# Mutating a minibinder against Ubiquitin-like protein 5

The starting design is a helical minibinder of 84 residues, aimed at Ubiquitin-like protein 5.

Target sequence: MIEVVCNDRLGKKVRVKCNSDDTIRDLKKLIAAQTGTRWDKIVLKKWYTIFKDHVSLADYEIHDGMNLELYYQ

Starting binder: GEEEEAELERLLARIQELVDYAAEKLSKKYRRKFMRFVFRQEGKSEDGNVRQLRAVVTKLEARLAKEAALNAAEEEGEEEEEGG

Co-folded model of the target and the binder:
Amino acid sequence: MIEVVCNDRLGKKVRVKCNSDDTIRDLKKLIAAQTGTRWDKIVLKKWYTIFKDHVSLADYEIHDGMNLELYYQ
Amino acid sequence: GEEEEAELERLLARIQELVDYAAEKLSKKYRRKFMRFVFRQEGKSEDGNVRQLRAVVTKLEARLAKEAALNAAEEEGEEEEEGG
Repeated sequence: MIEVVCNDRLGKKVRVKCNSDDTIRDLKKLIAAQTGTRWDKIVLKKWYTIFKDHVSLADYEIHDGMNLELYYQ
Repeated sequence: GEEEEAELERLLARIQELVDYAAEKLSKKYRRKFMRFVFRQEGKSEDGNVRQLRAVVTKLEARLAKEAALNAAEEEGEEEEEGG
């Protein structure tokens, strides 16, 4: 169980508890549930990396407490 | 000016290409090694600094080539997989 902090363009933080084995798609669905948005409109990014849906958090080396950038397309 | 902005955009696109390659083509082991290296580069270039970013991209290219070569060798069974 890890917590990821997703920061949107307005400076709002969405804190999501998830598993490192979850995929980016799973994380997007958790974010969508908390924000009332559509998961398939979410883009997650860190530094200059846009994360692909089918890859796990662990495979991208996303760890507990990591800040991600949250965008809506 | 304009030339520097264009090169910056190319370098950023290149980083995304390298990450996408790792995500699509490498096994979990080598993908994780590469991504760990990628995020270690965060903070080693200031926003808009083409020289620093170019140096980072060169390092990423070299590292991905290494991880891709090791991944390919392991698929052929020429290297023993380490446990765990």

All structures and outcomes here are computed predictions, untested by experiment.

Binder helix 1 lies along the target loop from Trp47 to Lys52. Helix 2 meets target Lys46, Trp47, Phe51 and the stretch from Ala58 to Glu61, while helix 3 touches Trp47 and Tyr48. Each variant mutates the running best, initially the starting design, and is compared with it.

## p.Gln16Tyr

Gln16 in helix 1 packs against target Ile50 and hydrogen-bonds to its backbone. What does tyrosine do here?

Result: The variant is far inferior by the score, with no reliable pose predicted. The rigid ring probably cannot reproduce glutamine's backbone bond.

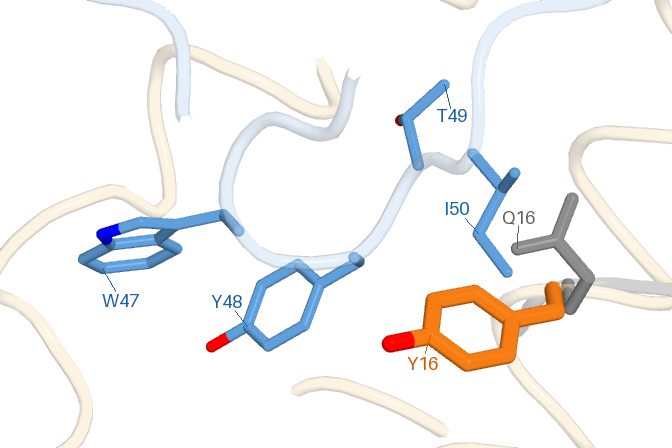
p.Gln16Tyr near target Thr49 and Ile50, with the old side chain gray, the new one orange and target residues blue. Each close-up shows one of several predicted models, with close polar atoms joined by dashes; some don't hold up in repeat predictions, and the text doesn't count them.

## p.Arg32Asn + p.Arg36Tyr + p.Glu42Met

In helix 2, Arg32, Arg36 and Glu42 form salt bridges with target Asp59, Glu61 and Lys46, respectively. How do neutral replacements fare?

Result: By the score, they are far inferior, and the binder's placement becomes uncertain. Losing three charge pairs is a plausible cause, though their shares cannot be separated.

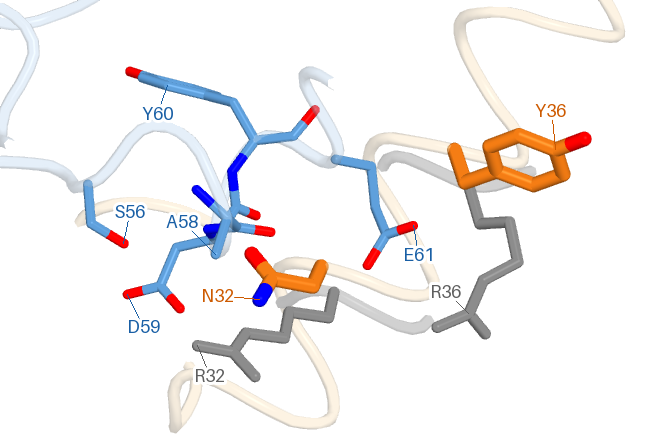
p.Arg32Asn and p.Arg36Tyr, overlaid on the earlier pose, near target Asp59 and Glu61.

## p.Arg32Gly

Besides its salt bridge, Arg32 rests against target Ala58, Asp59 and Glu61. What if its side chain is removed?

Result: The score rates this inferior. Gly32 only grazes target Asp59 and Glu61, so the lost packing and charge pair likely both matter.

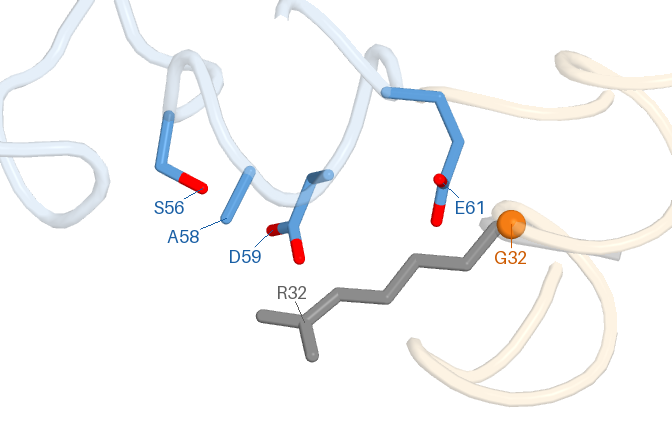
p.Arg32Gly beside target Ala58, Asp59 and Glu61.

## p.Ala23Phe + p.Glu24Arg + p.Arg32Glu

In helix 1, Ala23 brushes target Val55, and Glu24 brushes target Lys52 and His54. Arg32 pairs with target Asp59. What follows from a ring and two charge reversals?

Result: A far inferior score follows, without a dependable pose. Target Asp59 and Glu61 may repel Glu32, but the other mutations could contribute.

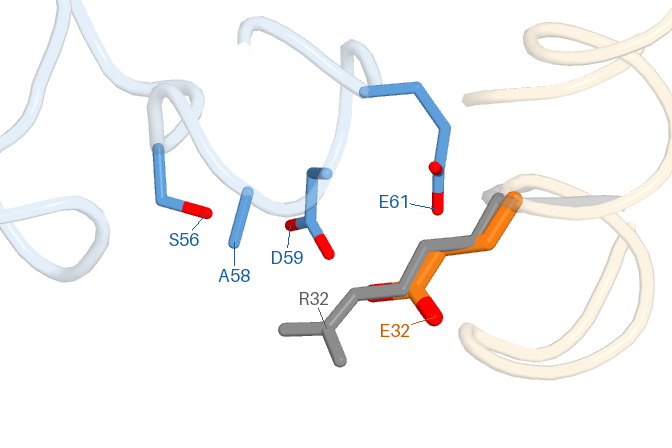
p.Arg32Glu near target Asp59 and Glu61.

## p.Arg32Leu

Arg32 offers target Asp59 both packing and charge. How does hydrophobic leucine compare?

Result: Leucine scores as far inferior and yields no trustworthy pose. It may crowd the acidic patch while offering no polar partner, which could explain why glycine costs less.

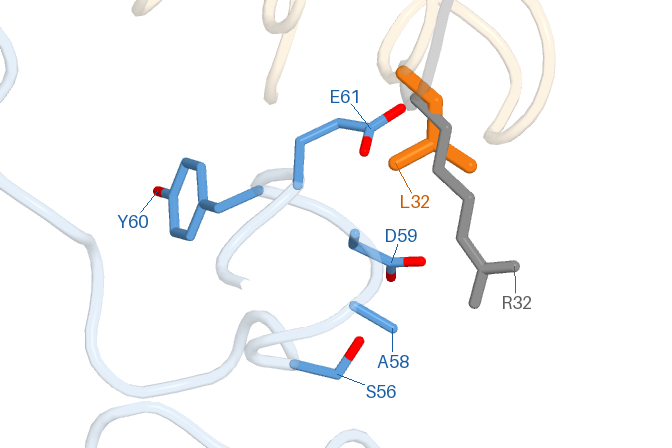
p.Arg32Leu near target Ala58, Asp59 and Glu61.

## p.Arg31Lys

Arg31 in helix 2 also forms a salt bridge with target Asp59. What happens with lysine?

Result: This variant is superior by the score and becomes the running best. Lys31 keeps the bridge and adds packing against target Asp59, perhaps because its slimmer tip fits more closely.

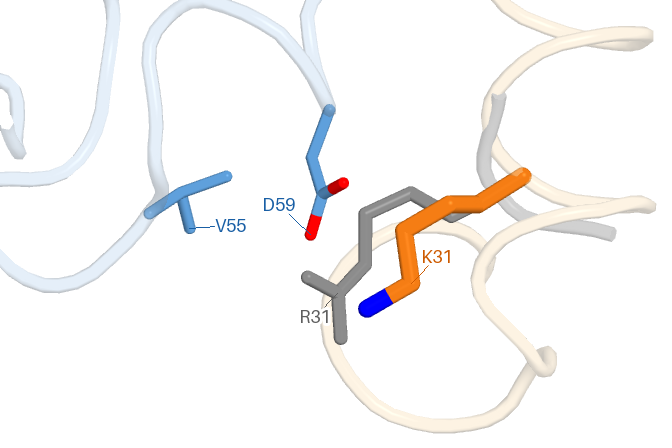
p.Arg31Lys with target Val55 and Asp59.

## p.Gln16Trp + p.Val19Lys + p.Glu42Ala

Gln16 bonds to the backbone of target Ile50, Val19 rests on target Thr49, and Glu42 pairs with target Lys46. What does replacing all three do?

Result: The score is far inferior, and no convincing pose emerges. A ring at 16 again may disrupt the backbone bond, though the other changes could be as costly.

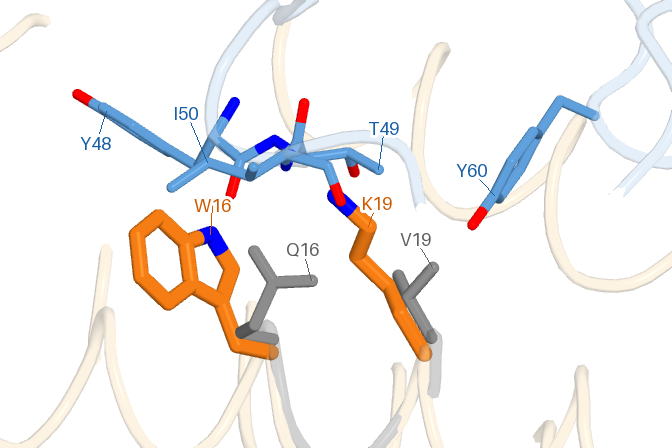
p.Gln16Trp and p.Val19Lys, overlaid on the earlier pose, near target Thr49 and Ile50.

## p.Arg32His

Arg32 reaches across target Ala58, Asp59 and Glu61. How does histidine serve there?

Result: Histidine proves far inferior by the score, leaving the pose unresolved. Its short, mostly uncharged ring probably fits these acids poorly.

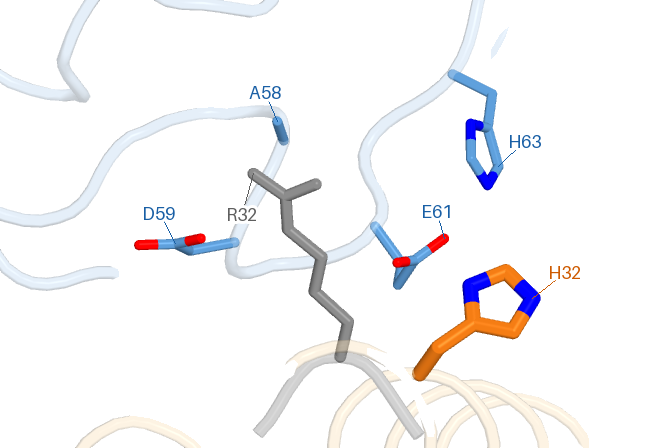
p.Arg32His near target Ala58, Asp59 and Glu61.

## p.Leu12Phe + p.Arg36Gly + p.Val38Ile

Leu12 contacts target Tyr48, Arg36 pairs with target Glu61, and Val38 contacts target Trp47. What comes of two larger hydrophobic residues and a glycine?

Result: The combination scores far inferior, with no reliable placement. Glycine removes a salt bridge and may loosen helix 2, while the added bulk could crowd the target's rings.

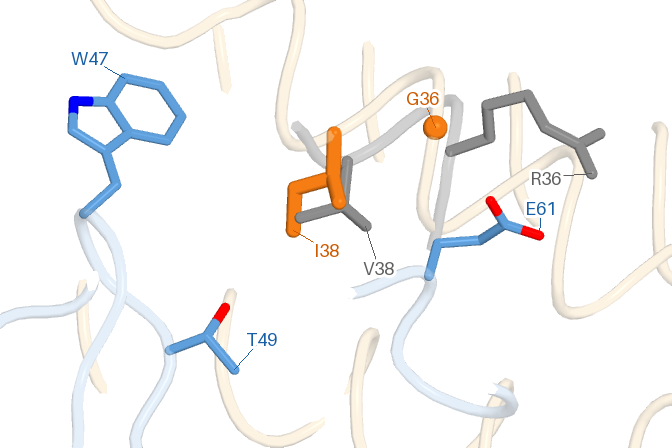
p.Val38Ile and p.Arg36Gly with target Trp47, Thr49 and Glu61.

## p.Phe39Tyr

Phe39 in helix 2 packs against target Lys46 and Phe51. What does an added hydroxyl do?

Result: Tyrosine is inferior by the score. It still touches target Lys46, reaches Glu61 and bonds to the Tyr60 backbone, but loses Phe51. That hydrophobic contact may outweigh the new bond.

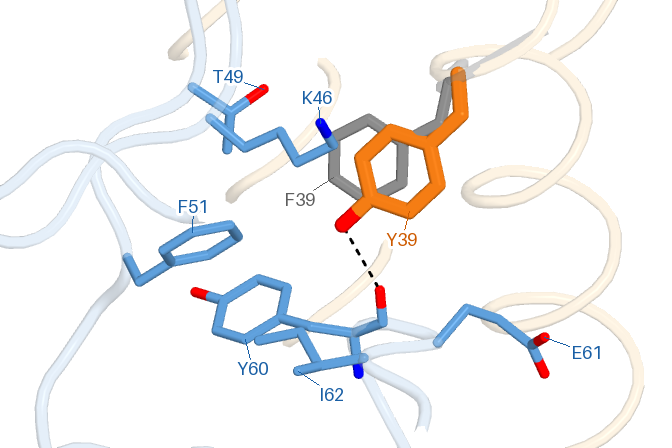
p.Phe39Tyr among target Lys46, Phe51, Tyr60 and Glu61.

## p.Glu42Arg

Glu42 pairs with target Lys46 and leans on Trp47. What if its charge is reversed?

Result: The reversal earns a far inferior score. Arg42 still touches target Trp47 but sits near positive Lys46, suggesting repulsion. Binder Gln41 also loses its Trp47 contact.

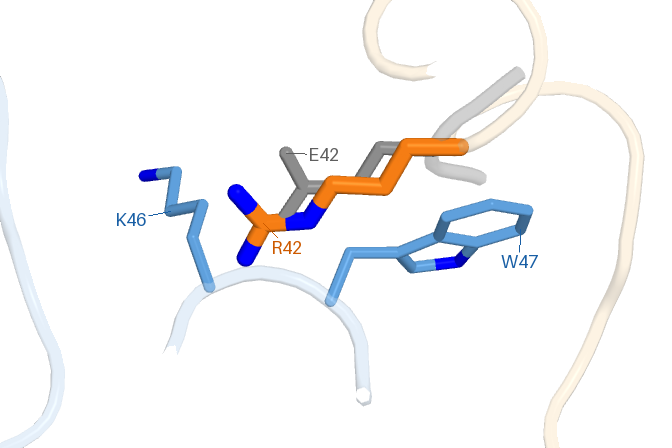
p.Glu42Arg beside target Lys46 and Trp47.

## p.Phe39Trp

Phe39 lies against target Lys46 and Phe51. How does a larger ring system fare?

Result: Far superior by the score, this becomes the running best. Trp39 keeps both contacts, adds target Glu61, and hydrogen-bonds to the backbone at Tyr60 and Glu61. Unlike tyrosine, it gains polar contacts without giving up Phe51, which likely explains the difference.

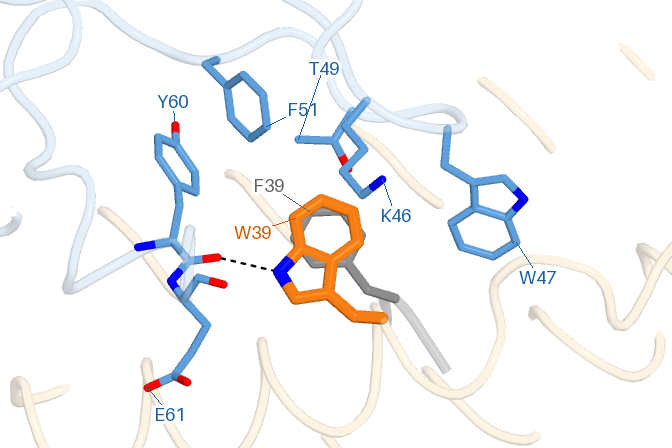
p.Phe39Trp among target Lys46, Phe51, Tyr60 and Glu61.

## p.Asp20Leu + p.Arg32Lys + p.Gly43Gln

Asp20 now pairs with target Lys52, Arg32 pairs with target Asp59, and Gly43 skims target Trp47. What do these substitutions bring?

Result: They score far inferior, and the pose is uncertain. Leucine cannot keep the bridge to target Lys52, but the cause is not isolated, so lysine at 32 cannot be judged alone.

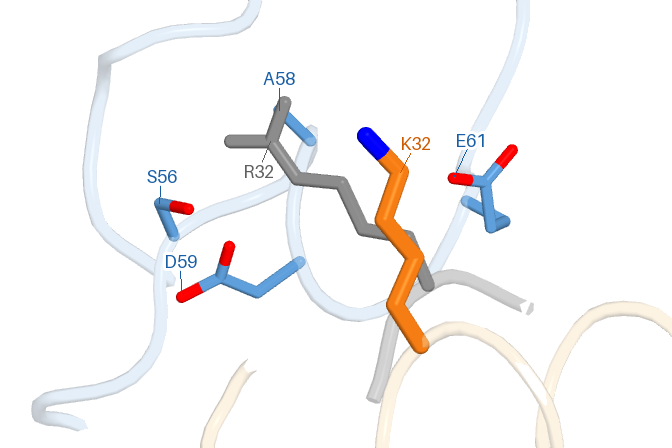
p.Arg32Lys near target Asp59 and Glu61.

## p.Asn49Thr

Asn49, in a binder loop, makes no lasting contact with the target. What does threonine change?

Result: The variant comes out inferior by the score. Thr49 also stays clear of the target, yet binder Trp39 loses its bond to the target Glu61 backbone. The contacts do not explain this distant effect.

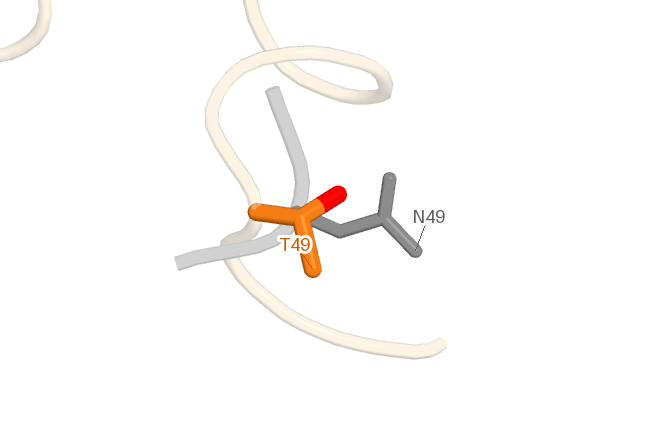
p.Asn49Thr, with no target residue near enough to draw.

## p.Leu12Ser + p.Ala23Met + p.Val56Ser

Leu12 contacts target Tyr48, Ala23 grazes target Val55 and Tyr60, and Val56 in helix 3 contacts target Trp47. How do two serines and a methionine compare?

Result: The score ranks them superior, making this the running best. Met23 packs against target Val55, Asp59 and Tyr60, and Ser12 still touches Tyr48. Ser56 largely leaves target Trp47, which binder Ser45 and Leu60 now engage, Ser45 with a hydrogen bond. Binder Glu42 loses its salt bridge, and Glu24 a hydrogen bond to target His54. The added packing may outweigh these losses, but no single mutation can be credited.

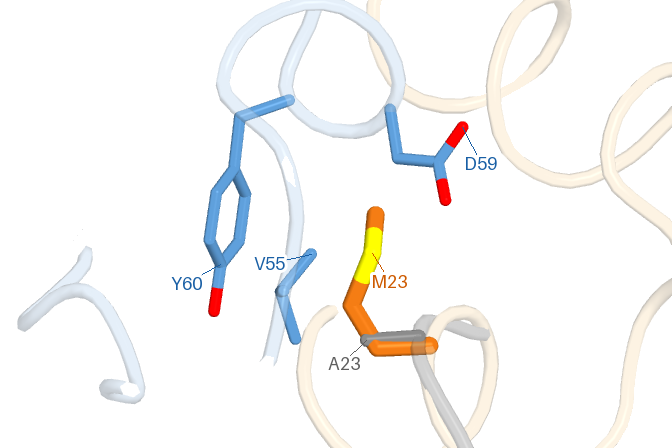
p.Ala23Met with target Val55, Asp59 and Tyr60.

## p.Glu42Gln

Glu42 now simply rests on target Trp47. What if it becomes a neutral amide?

Result: The score is comparable, and the running best stands. Gln42 keeps that contact, and with the bridge to target Lys46 already gone, the negative charge seems dispensable.

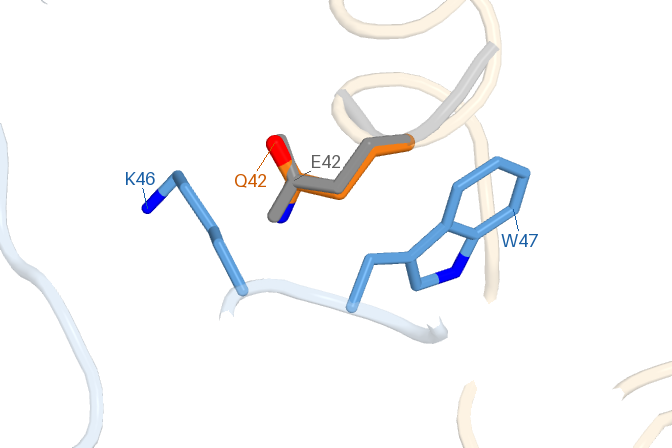
p.Glu42Gln beside target Lys46 and Trp47.

## p.Ile15Pro

Ile15 in helix 1 packs against target Trp47 and Tyr48. What does proline do?

Result: By the score, proline is far inferior. It keeps only target Tyr48, and binder Ser12, Val19 and Met23 each lose a contact, suggesting a distorted helix. Binder Trp39 reaches target Met66 and Glu42 regains its bridge, apparently without compensating.

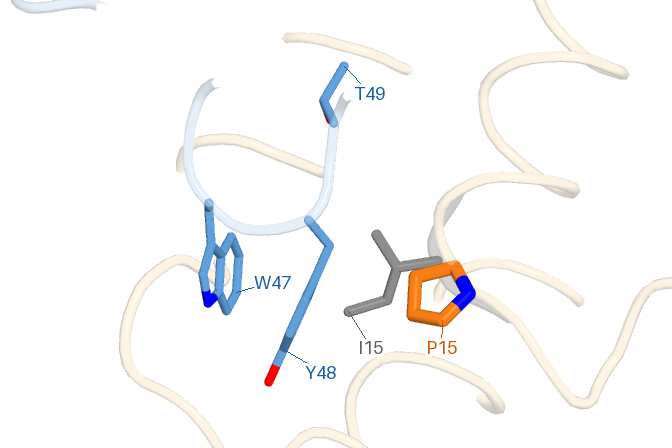
p.Ile15Pro near target Trp47 and Tyr48.

## p.Ile15Val + p.Lys28Asp + p.Arg32Gln

Ile15 contacts target Trp47 and Tyr48, Lys28 in helix 2 brushes target Asp59, and Arg32 pairs with it. How does this set fare?

Result: It scores about level, so the running best stays. Val15 keeps both contacts, while Asp28 packs against target Asp59 despite their like charges. Gln32 retains arginine's packing and hydrogen-bonds to target Asp59, suggesting that a long, neutral donor can serve in this combination.

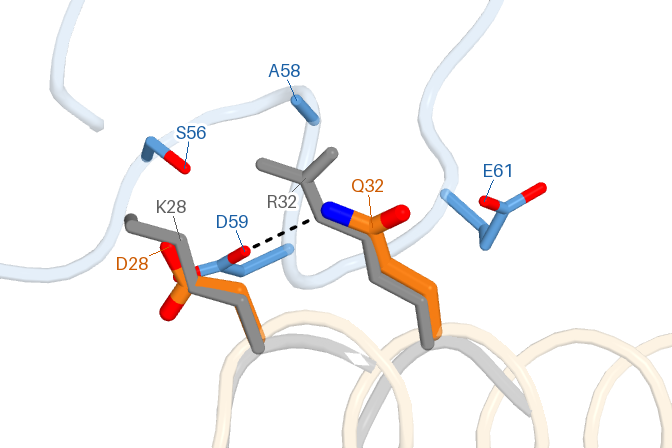
p.Arg32Gln and p.Lys28Asp near target Ala58, Asp59 and Glu61.

## What the target wants

The best design overall carries p.Leu12Ser + p.Ala23Met + p.Arg31Lys + p.Phe39Trp + p.Val56Ser. It is far superior to the start by the score, with a confidently predicted interface.

Final binder: GEEEEAELERLSARIQELVDYAMEKLSKKYKRKFMRFVWRQEGKSEDGNVRQLRASVTKLEARLAKEAALNAAEEEGEEEEEGG

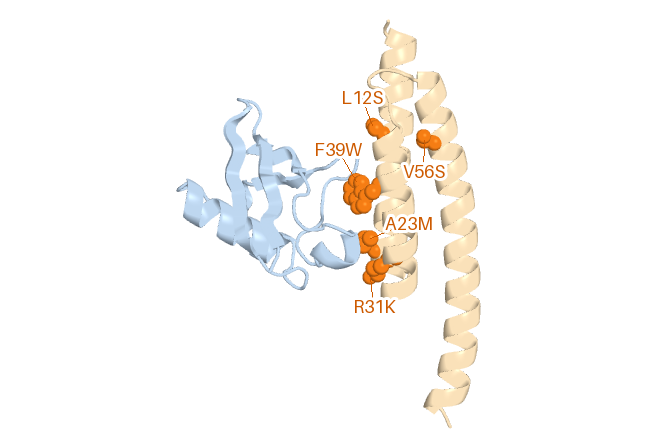
The final complex, with the target pale blue, the binder pale orange and mutated side chains as orange spheres.

The predictions favor tryptophan at binder position 39, combining packing on target Phe51 with backbone hydrogen bonds. They favor lysine at 31 and a long, flexible hydrogen-bond donor at 32, with arginine best supported, facing target Asp59. The best design also keeps Arg36 against target Glu61 and Asp20 against target Lys52, though neither is tested alone.

Along helix 1, the predictions favor a branched hydrophobic residue at 15 for target Trp47 and Tyr48, glutamine at 16 for the target Ile50 backbone and, tentatively, methionine at 23. They argue against proline at 15, rings at 16, glycine, leucine or histidine at 32, tyrosine at 39, threonine at 49, and a positive charge at 42 beside target Lys46.